# Nanobody design against a stress-response A/B barrel domain-containing protein

A tryptophan on a helix, touched by both CDR2 and CDR3 of the starting nanobody, is the landmark of this site on the target, a stress-response A/B barrel domain-containing protein.

Target sequence: MMIARWSIEAKFGHKPEVVAEMQRWLREIGSQVGWTPERVRLLNGSIGARESTIQSEVEIADLAELDAVWRKLGSLDAHAAWSRALEPHVVSGTQRWDIFRVIG

Starting nanobody (VHH): QVQLVESGGGLVQPGGSLRLSCAASGSIDPNYVLGWYRQAPGKQRELVAHIFLITNKTYADSVKGRFTISRDNAKNTVYLQMNSLKPEDTAVYYCNEKEPGFFAPSSYDEDGANSWGQGTQVTVSS

Structure prediction before any mutation:
């Protein structure tokens, strides 16, 4: 069992827009790849982590699940449109995937 | 700021093998997509393979089962092992690195390459 975490930095003053777009992604796109609001946790930095940091976290069975989701997203016009809508609100070059193995 | 240099090309007979290397001048960000592309004379540059992280590998249909992409982050190097070479594989091979597409590392962002190497020639002929 693994955790897939995606992170992005919101531009100063754009955090509400980034949060709204991430929530819209879960409603409209996440269901098409099995990453529903019940499975995905959205996080914002508070103490220790920066207030500008927004993260998406999902538990996955293995890397094959992650690879299948990524391939499906690459074929969805709605995901491409979402990416363009998000881009003005985030700091370029700050997106990051981290994959964790669950211990215990 | 990262410079990429390809090597390992050459002339080889059909059915032969070559291993291409792409050395980077500095640390390659593990969150960037690394890829091999090729361009035959008079044709568009096409994807051969790309790798995200260590395990997410994608191959063009024409090379599946014959080519293997890999990376060694400690050496800042990406490899392309090419087996069972055919005359159709003749091309200049380029490596690149690019930021993945948002939330999906695959072909969504093909035009966004940050760095390209200068290329290495592979010629497959009898």
């Amino acid at each position: 069992m693994m955790i897939a975490r995606w992170s992005i930095e919101a531009k100063f003053g754009h955090k509400p827009e980034v949060v709204a777009e991430m929530q819209r992604w879960l409603r409209e796109i996440g269901s098409q790849v099995g990453w529903t609001p019940e499975r995905v946790r959205l996080l914002n930095g508070s103490i220790g982590a920066r207030e500008s940091t927004i993260q998406s976290e999902v538990e996955i069975a293995d890397l094959a699940e992650l690879d299948a989701v990524w391939r499906k997203l690459g074929s969805l016009d709605a995901h491409a449109a979402w990416s363009r809508a998000l881009e003005p609100h985030v700091v370029s070059g700050t997106q990051r995937w981290d994959i964790f193995r669950v211990i215990g | 700021q990262v410079q990429l240099v390809e090597s390992g090309g050459g002339l080889v007979q059909p059915g032969g093998s070559l291993r291409l290397s792409c050395a980077a001048s500095g640390s390659i960000d593990p969150n960037y997509v690394l890829g091999w592309y090729r361009q035959a004379p008079g044709k568009q540059r096409e994807l051969v393979a790309h790798i995200f992280l260590i395990t997410n590998k994608t191959y063009a249909d024409s090379v599946k089962g014959r080519f293997t992409i890999s990376r060694d982050n400690a050496k800042n190097t990406v490899y392309l092992q090419m087996n069972s070479l055919k005359p159709e594989d003749t091309a200049v091979y380029y490596c690149n690195e690019k930021e993945p597409g948002f939330f999906a590392p695959s072909s969504y962002d093909e035009d966004g390459a940050n760095s390209w190497g200068q290329g290495t020639q592979v010629t497959v002929s009898s």

All structures and effects on binding described here are computed, and none has been checked by experiment. Residues are numbered sequentially along each chain, not by an antibody scheme. Every replacement is made in the binder, on the working design, meaning the best one so far.

1. N56R, in CDR2, is inferior to the starting design by the score. The asparagine hydrogen-bonds to target D67 and rests against target W70, whereas the arginine variant cannot be placed reliably. The longer side chain may be unable to reproduce that short polar contact.

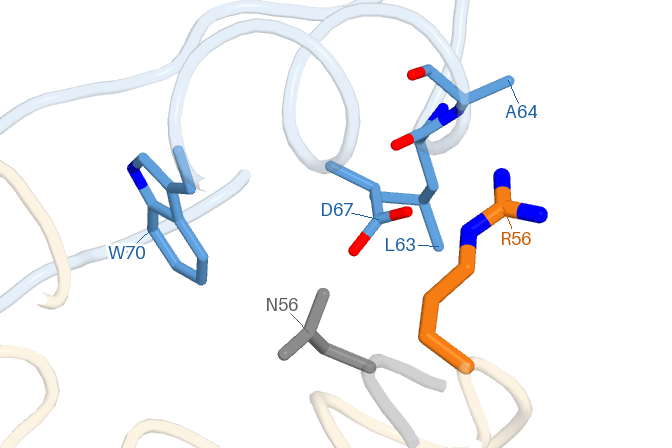
N56R beside target D67 and W70, with the old side chain gray, the new one orange and target residues blue. The close-ups each come from a single predicted structure, whose polar contacts are dashed; the text follows the consensus of the predictions, so the two can differ.

2. The predicted effect of I54L/N56R, both in CDR2, is negative. Binder I54 has no stable contact to lose, but the asparagine that bonds to target D67 is again removed, and the binding mode is uncertain. The leucine does not rescue N56R.

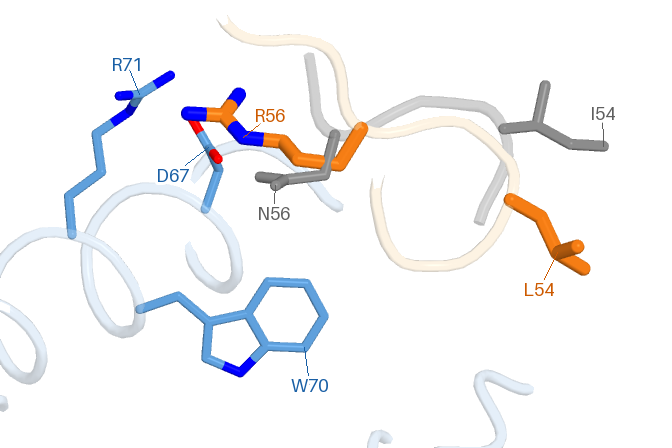
I54L/N56R laid onto the earlier design's pose, near target D67, W70 and R71.

3. F103M/P105K, in CDR3, scores as inferior. Binder F103 sits in an aromatic pocket lined by target W6, W25, W35, H79, W82 and W97, while binder P105 leans on target W70. No dependable complex emerges for the variant. Losing either the aromatic ring or the proline's rigidity could be responsible.

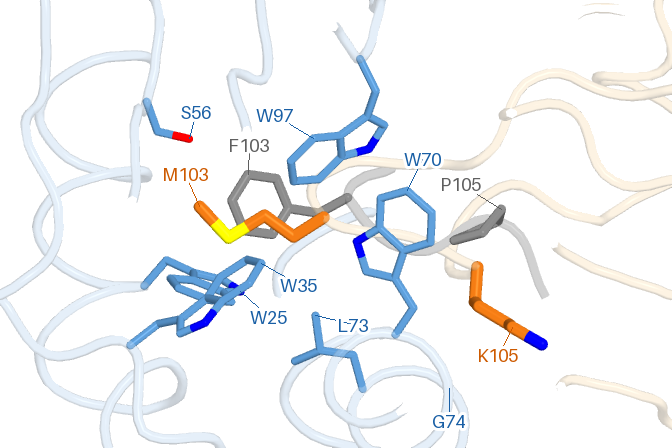
F103M/P105K among target W25, W35, W70 and W97.

4. S106Y, in CDR3, leaves the score essentially unchanged and is not kept. The serine only grazes target W70 and G74, and the tyrosine finds no lasting partner. Binder F102 gains a contact with target I8, without evident benefit.

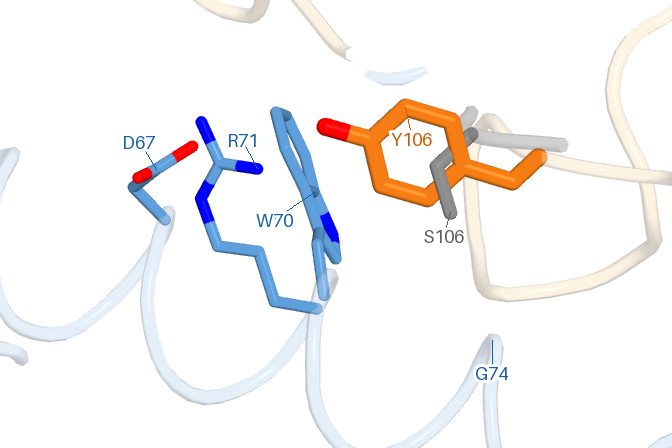
S106Y near target D67, W70, R71 and G74.

5. For F102V/A104Q, in CDR3, the predicted effect is negative. Binder F102 lies against target W6, S83, L86, E87, V90 and Q95, and binder A104 touches target L73. The variant has no well-defined placement. Valine may be too short for its site, or glutamine too long for the alanine's.

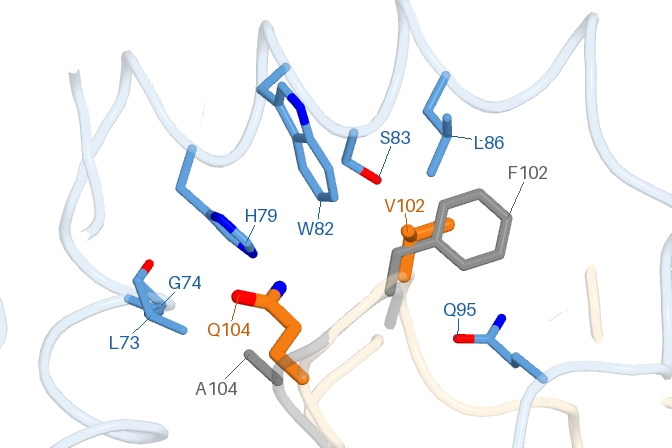
F102V/A104Q with target L73, H79, S83, L86 and Q95.

6. The CDR3 pair F103V/Y108S is inferior by the score. Binder Y108 has no persistent target contact, so suspicion falls on exchanging the pocket phenylalanine for a small, branched valine. The model is too uncertain to show new contacts, and the replacements are not tested separately.

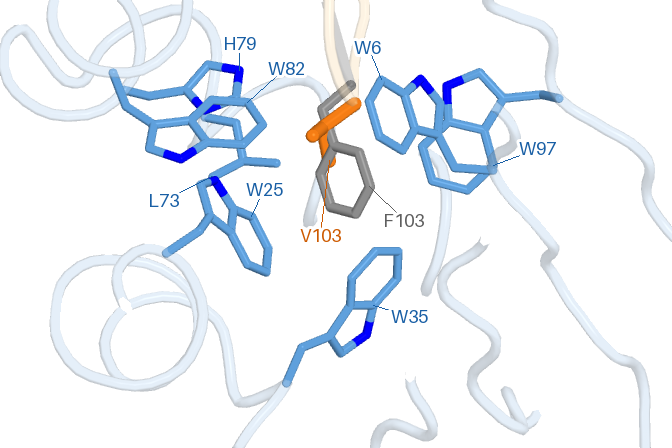
F103V among target W6, W25, W35, W82 and W97.

7. P30D/S106Y, spanning CDR1 and CDR3, has a positive predicted effect and becomes the working design. The contacts do not explain why: binder P30 only brushes target R96, neither new residue holds a stable contact in this model, and binder E99 loses its hydrogen bond to the target G93 backbone. Since S106Y alone is neutral, the gain probably needs the aspartate, whose charge would complement target R96.

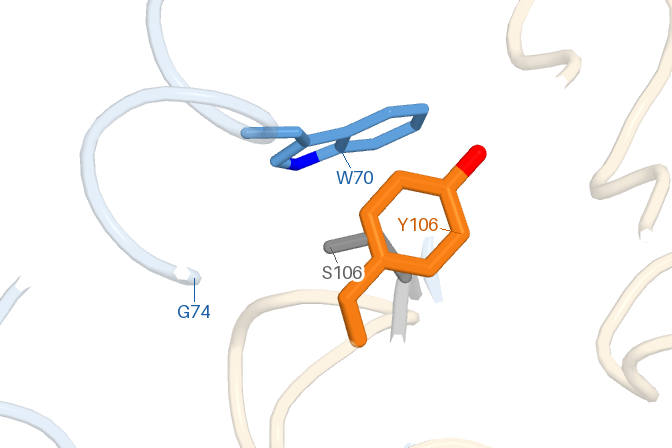
S106Y beside target W70 and G74.

8. F102L/A104N, in CDR3, is superior by the score, and both replacements are carried forward. Leucine retains target S83, L86, E87 and V90 while giving up W6, Q95 and a backbone bond to H79. Asparagine keeps the alanine's contact with target L73, adds W70 and H79, and hydrogen-bonds to the W70 backbone. Binder F103 also gains a backbone bond to target W97, and binder E99 regains target G93. The loop seems to seat better, though neither replacement can take sole credit.

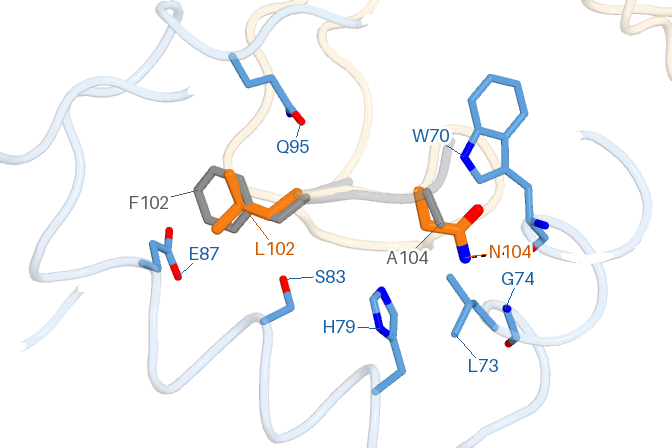
F102L/A104N with target W70, L73, H79, S83 and E87.

9. L53E/F103L, in CDR2 and CDR3, has a strongly negative predicted effect. Glutamate loses the contact that binder L53 makes with target W70. Leucine at 103 still reaches target W6, W25, W82 and W97, but not W35, L73 or H79, and the position's backbone hydrogen bonds disappear. Binder Y106 also loses a bond to target R71. An underfilled pocket and a charge at a nonpolar contact are both plausible costs.

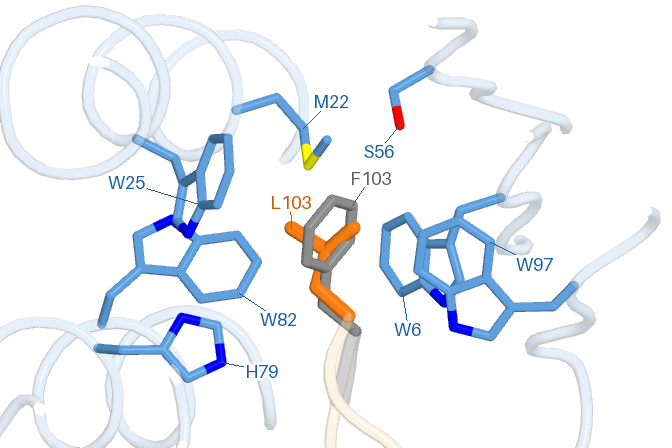
F103L surrounded by target W6, W25, H79, W82 and W97.

10. By the score, the CDR3 variant N104L/D109L is inferior. Leucine at 104 covers target W70, L73, G74 and H79, but its side chain cannot hydrogen-bond to the W70 backbone. Leucine at 109 rests on target E87, removing a close approach of negative charges. That looks helpful, so the lost hydrogen bond is the likelier cause.

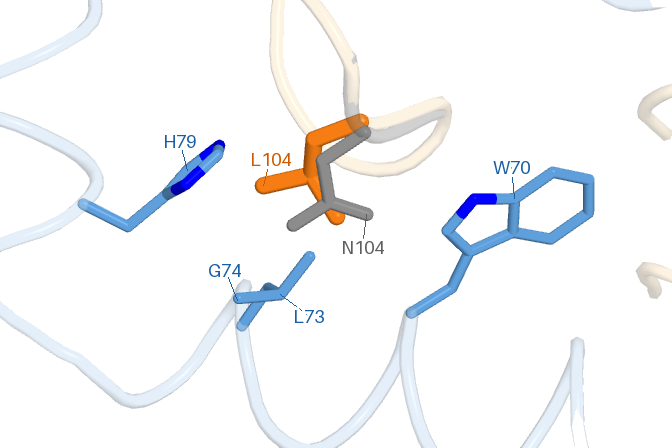
N104L against target W70, L73, G74 and H79.

11. D30E, in CDR1, is neutral in its predicted effect, and the aspartate stays. In the working design, binder D30 now forms a salt bridge with target R96. The longer glutamate merely skims that arginine, and binder N31 loses its packing against target W97. This part of the interface appears to tolerate some loosening.

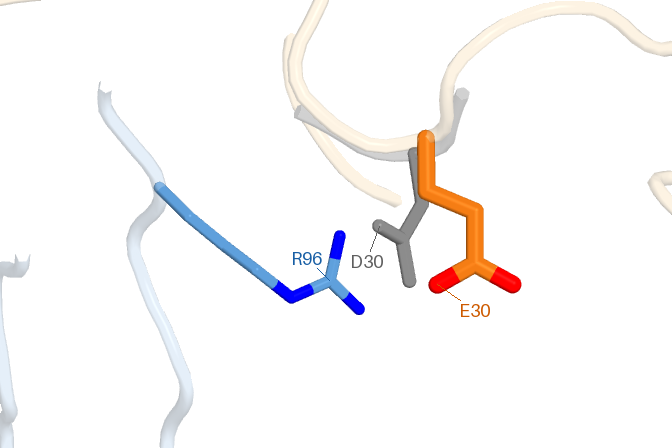
D30E next to target R96.

12. With D109T, in CDR3, the score stays about level, so the working design stands. Threonine removes the negative charge near target E87 but makes no firm contact of its own. The repulsion apparently costs little.

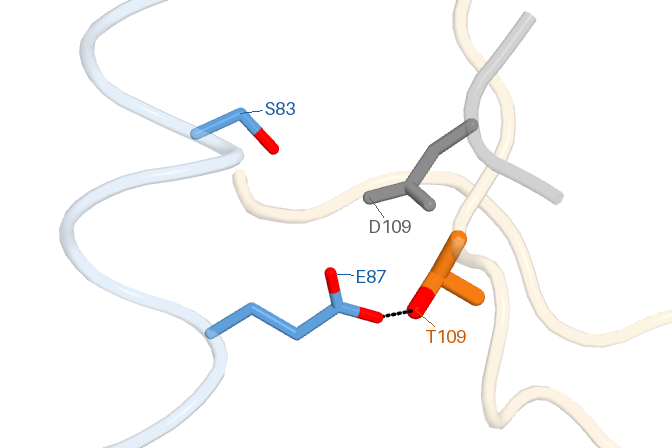
D109T near target S83 and E87.

13. L102Q/Y106K, in CDR3, is far inferior by the score. Binder L102 covers the patch around target L86 and V90, while binder Y106 now lies against target W70 and R71 and hydrogen-bonds to D67 and R71. The variant finds no reliable binding mode. Glutamine may be too polar for the patch, and lysine would trade an aromatic ring for a positive charge beside target R71.

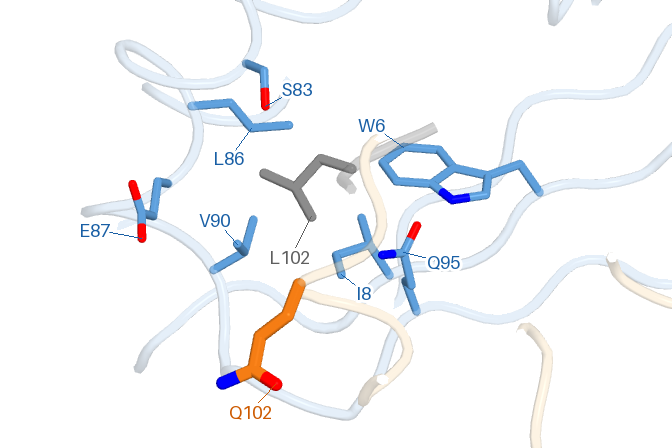
L102Q overlaid on the earlier design's pose, with target S83, L86, E87 and V90.

14. The predicted effect of E99D/P105R, in CDR3, is strongly negative. Binder E99 bonds to the target G93 backbone and binder P105 sits on target W70, but the variant's contacts cannot be established. Aspartate may fall short, or arginine may unsettle the loop. Both variants that replace this proline fare poorly, though each carries another change.

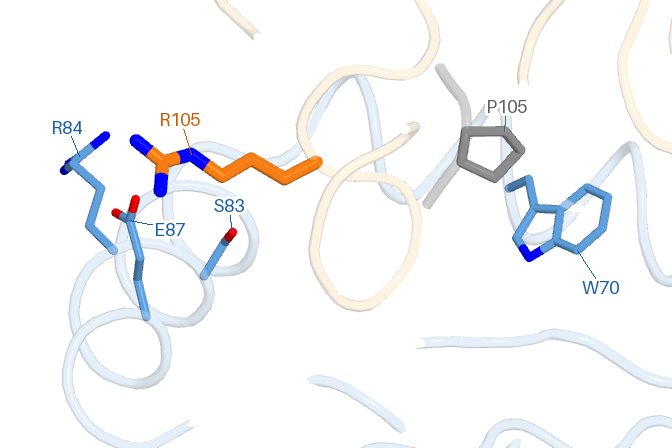
P105R superimposed on the earlier design's pose, with target W70, S83, R84 and E87.

15. T55G, in CDR2, is far superior by the score and is adopted. Glycine gives up the threonine's contact with target L63, while neighboring binder I54 settles onto target L63, L66 and D67. Binder F52 leaves target W70 and W97, and binder N56 loses its bond to target D67. Glycine's small size and backbone freedom probably let the loop rearrange and press a larger hydrophobic side chain against the helix.

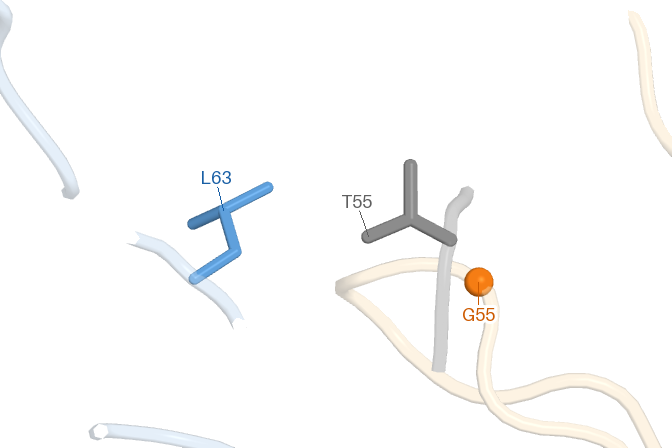
T55G beside target L63.

16. I54L/A113I, in CDR2 and CDR3, has a positive predicted effect and joins the working design. Leucine meets the same target residues as isoleucine, namely L63, L66, D67 and W70, and position 113 has no regular target contact before or after. Among smaller shifts, binder L53 picks up target W70 and binder N104 picks up target L73. A better fit along the helix is possible, but the contacts do not show which replacement matters.

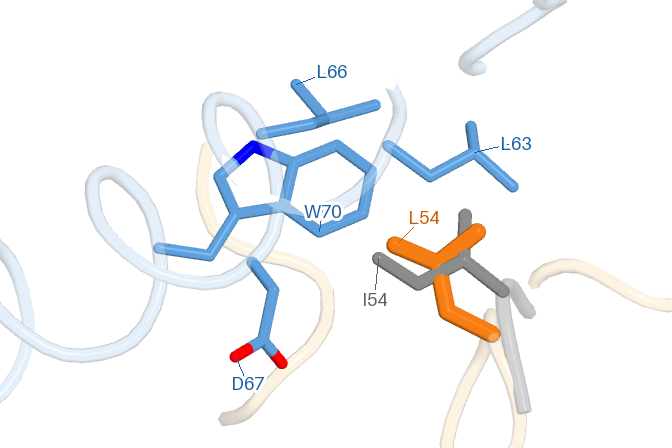
I54L against target L63, L66, D67 and W70.

17. P100I, in CDR3, scores as inferior. Isoleucine preserves the backbone hydrogen bond to target Q95 and adds packing there. However, binder D30 loses its salt bridge to target R96, and binder L54 lifts off target L63 and L66. Proline may hold CDR3 in a shape that lets the other loops engage.

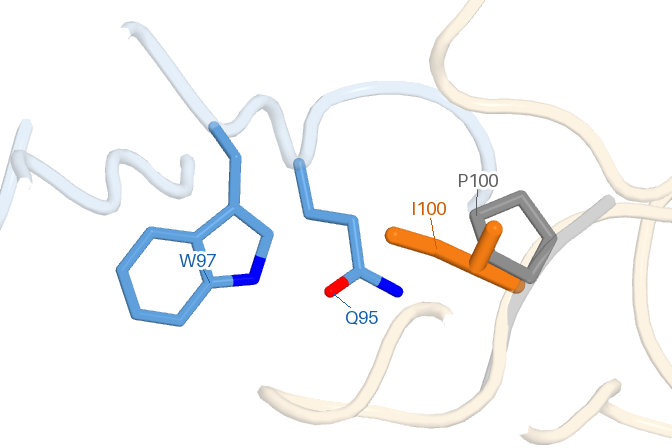
P100I near target Q95 and W97.

18. N56R/G112K, in CDR2 and CDR3, makes no appreciable difference to the score and is not kept. Binder N56 now hydrogen-bonds to target R71, whereas arginine lies against it, bringing positive charges together. Lysine forms a salt bridge with target E87 where glycine has no partner, and binder D109 no longer crowds that glutamate. The two effects may cancel.

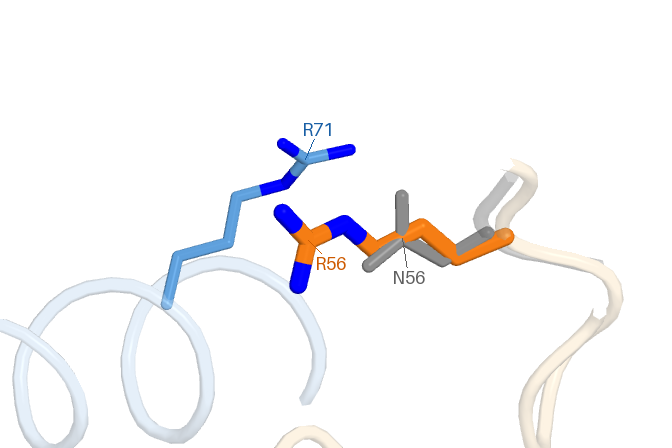
N56R next to target R71.

The best design overall is variant 16, which carries P30D/I54L/T55G/F102L/A104N/S106Y/A113I. It is far superior to the start by the score, and its interface is predicted with confidence.

Final sequence: QVQLVESGGGLVQPGGSLRLSCAASGSIDDNYVLGWYRQAPGKQRELVAHIFLLGNKTYADSVKGRFTISRDNAKNTVYLQMNSLKPEDTAVYYCNEKEPGLFNPYSYDEDGINSWGQGTQVTVSS

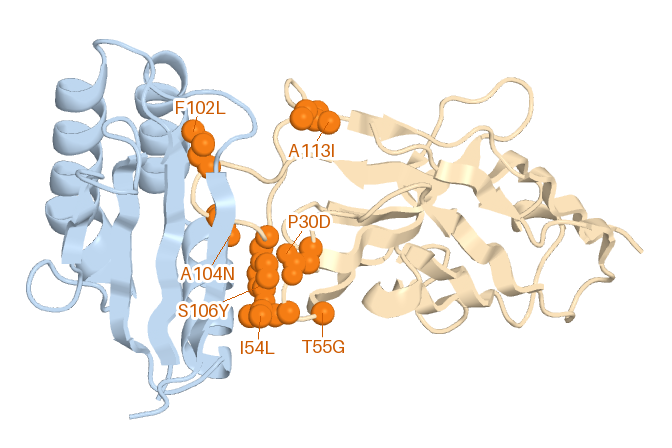
The whole final complex, with the target pale blue, the binder pale orange and side chains that differ from the start as orange spheres.

The predictions favor a CDR3 anchored by phenylalanine at binder position 103, filling the target's tryptophan-rich pocket while the loop backbone bonds to target Q95 and W97. Around it they favor leucine at 102 for target L86 and V90, asparagine at 104 for the target W70 backbone, and prolines at 100 and 105. Tyrosine at 106 fits against target D67, W70 and R71, although it brings no gain when introduced alone. Most of these preferences rest on paired replacements.

In CDR2, the models favor glycine at 55, the clearest single gain, with aliphatic side chains at 53 and 54 covering the target helix from L63 to W70. In CDR1, aspartates at 29 and 30 pair with target R96, and binder N31 bonds to the target W97 backbone.

The predictions argue against nonaromatic residues at binder position 103, short or polar ones at 102, loss of the hydrogen bond at 104 and replacement of either CDR3 proline. No variant with negative charge at 53, or positive charge at 56, 105 or 106, improves the score. Removing the like charge near target E87 brings no predicted benefit by itself.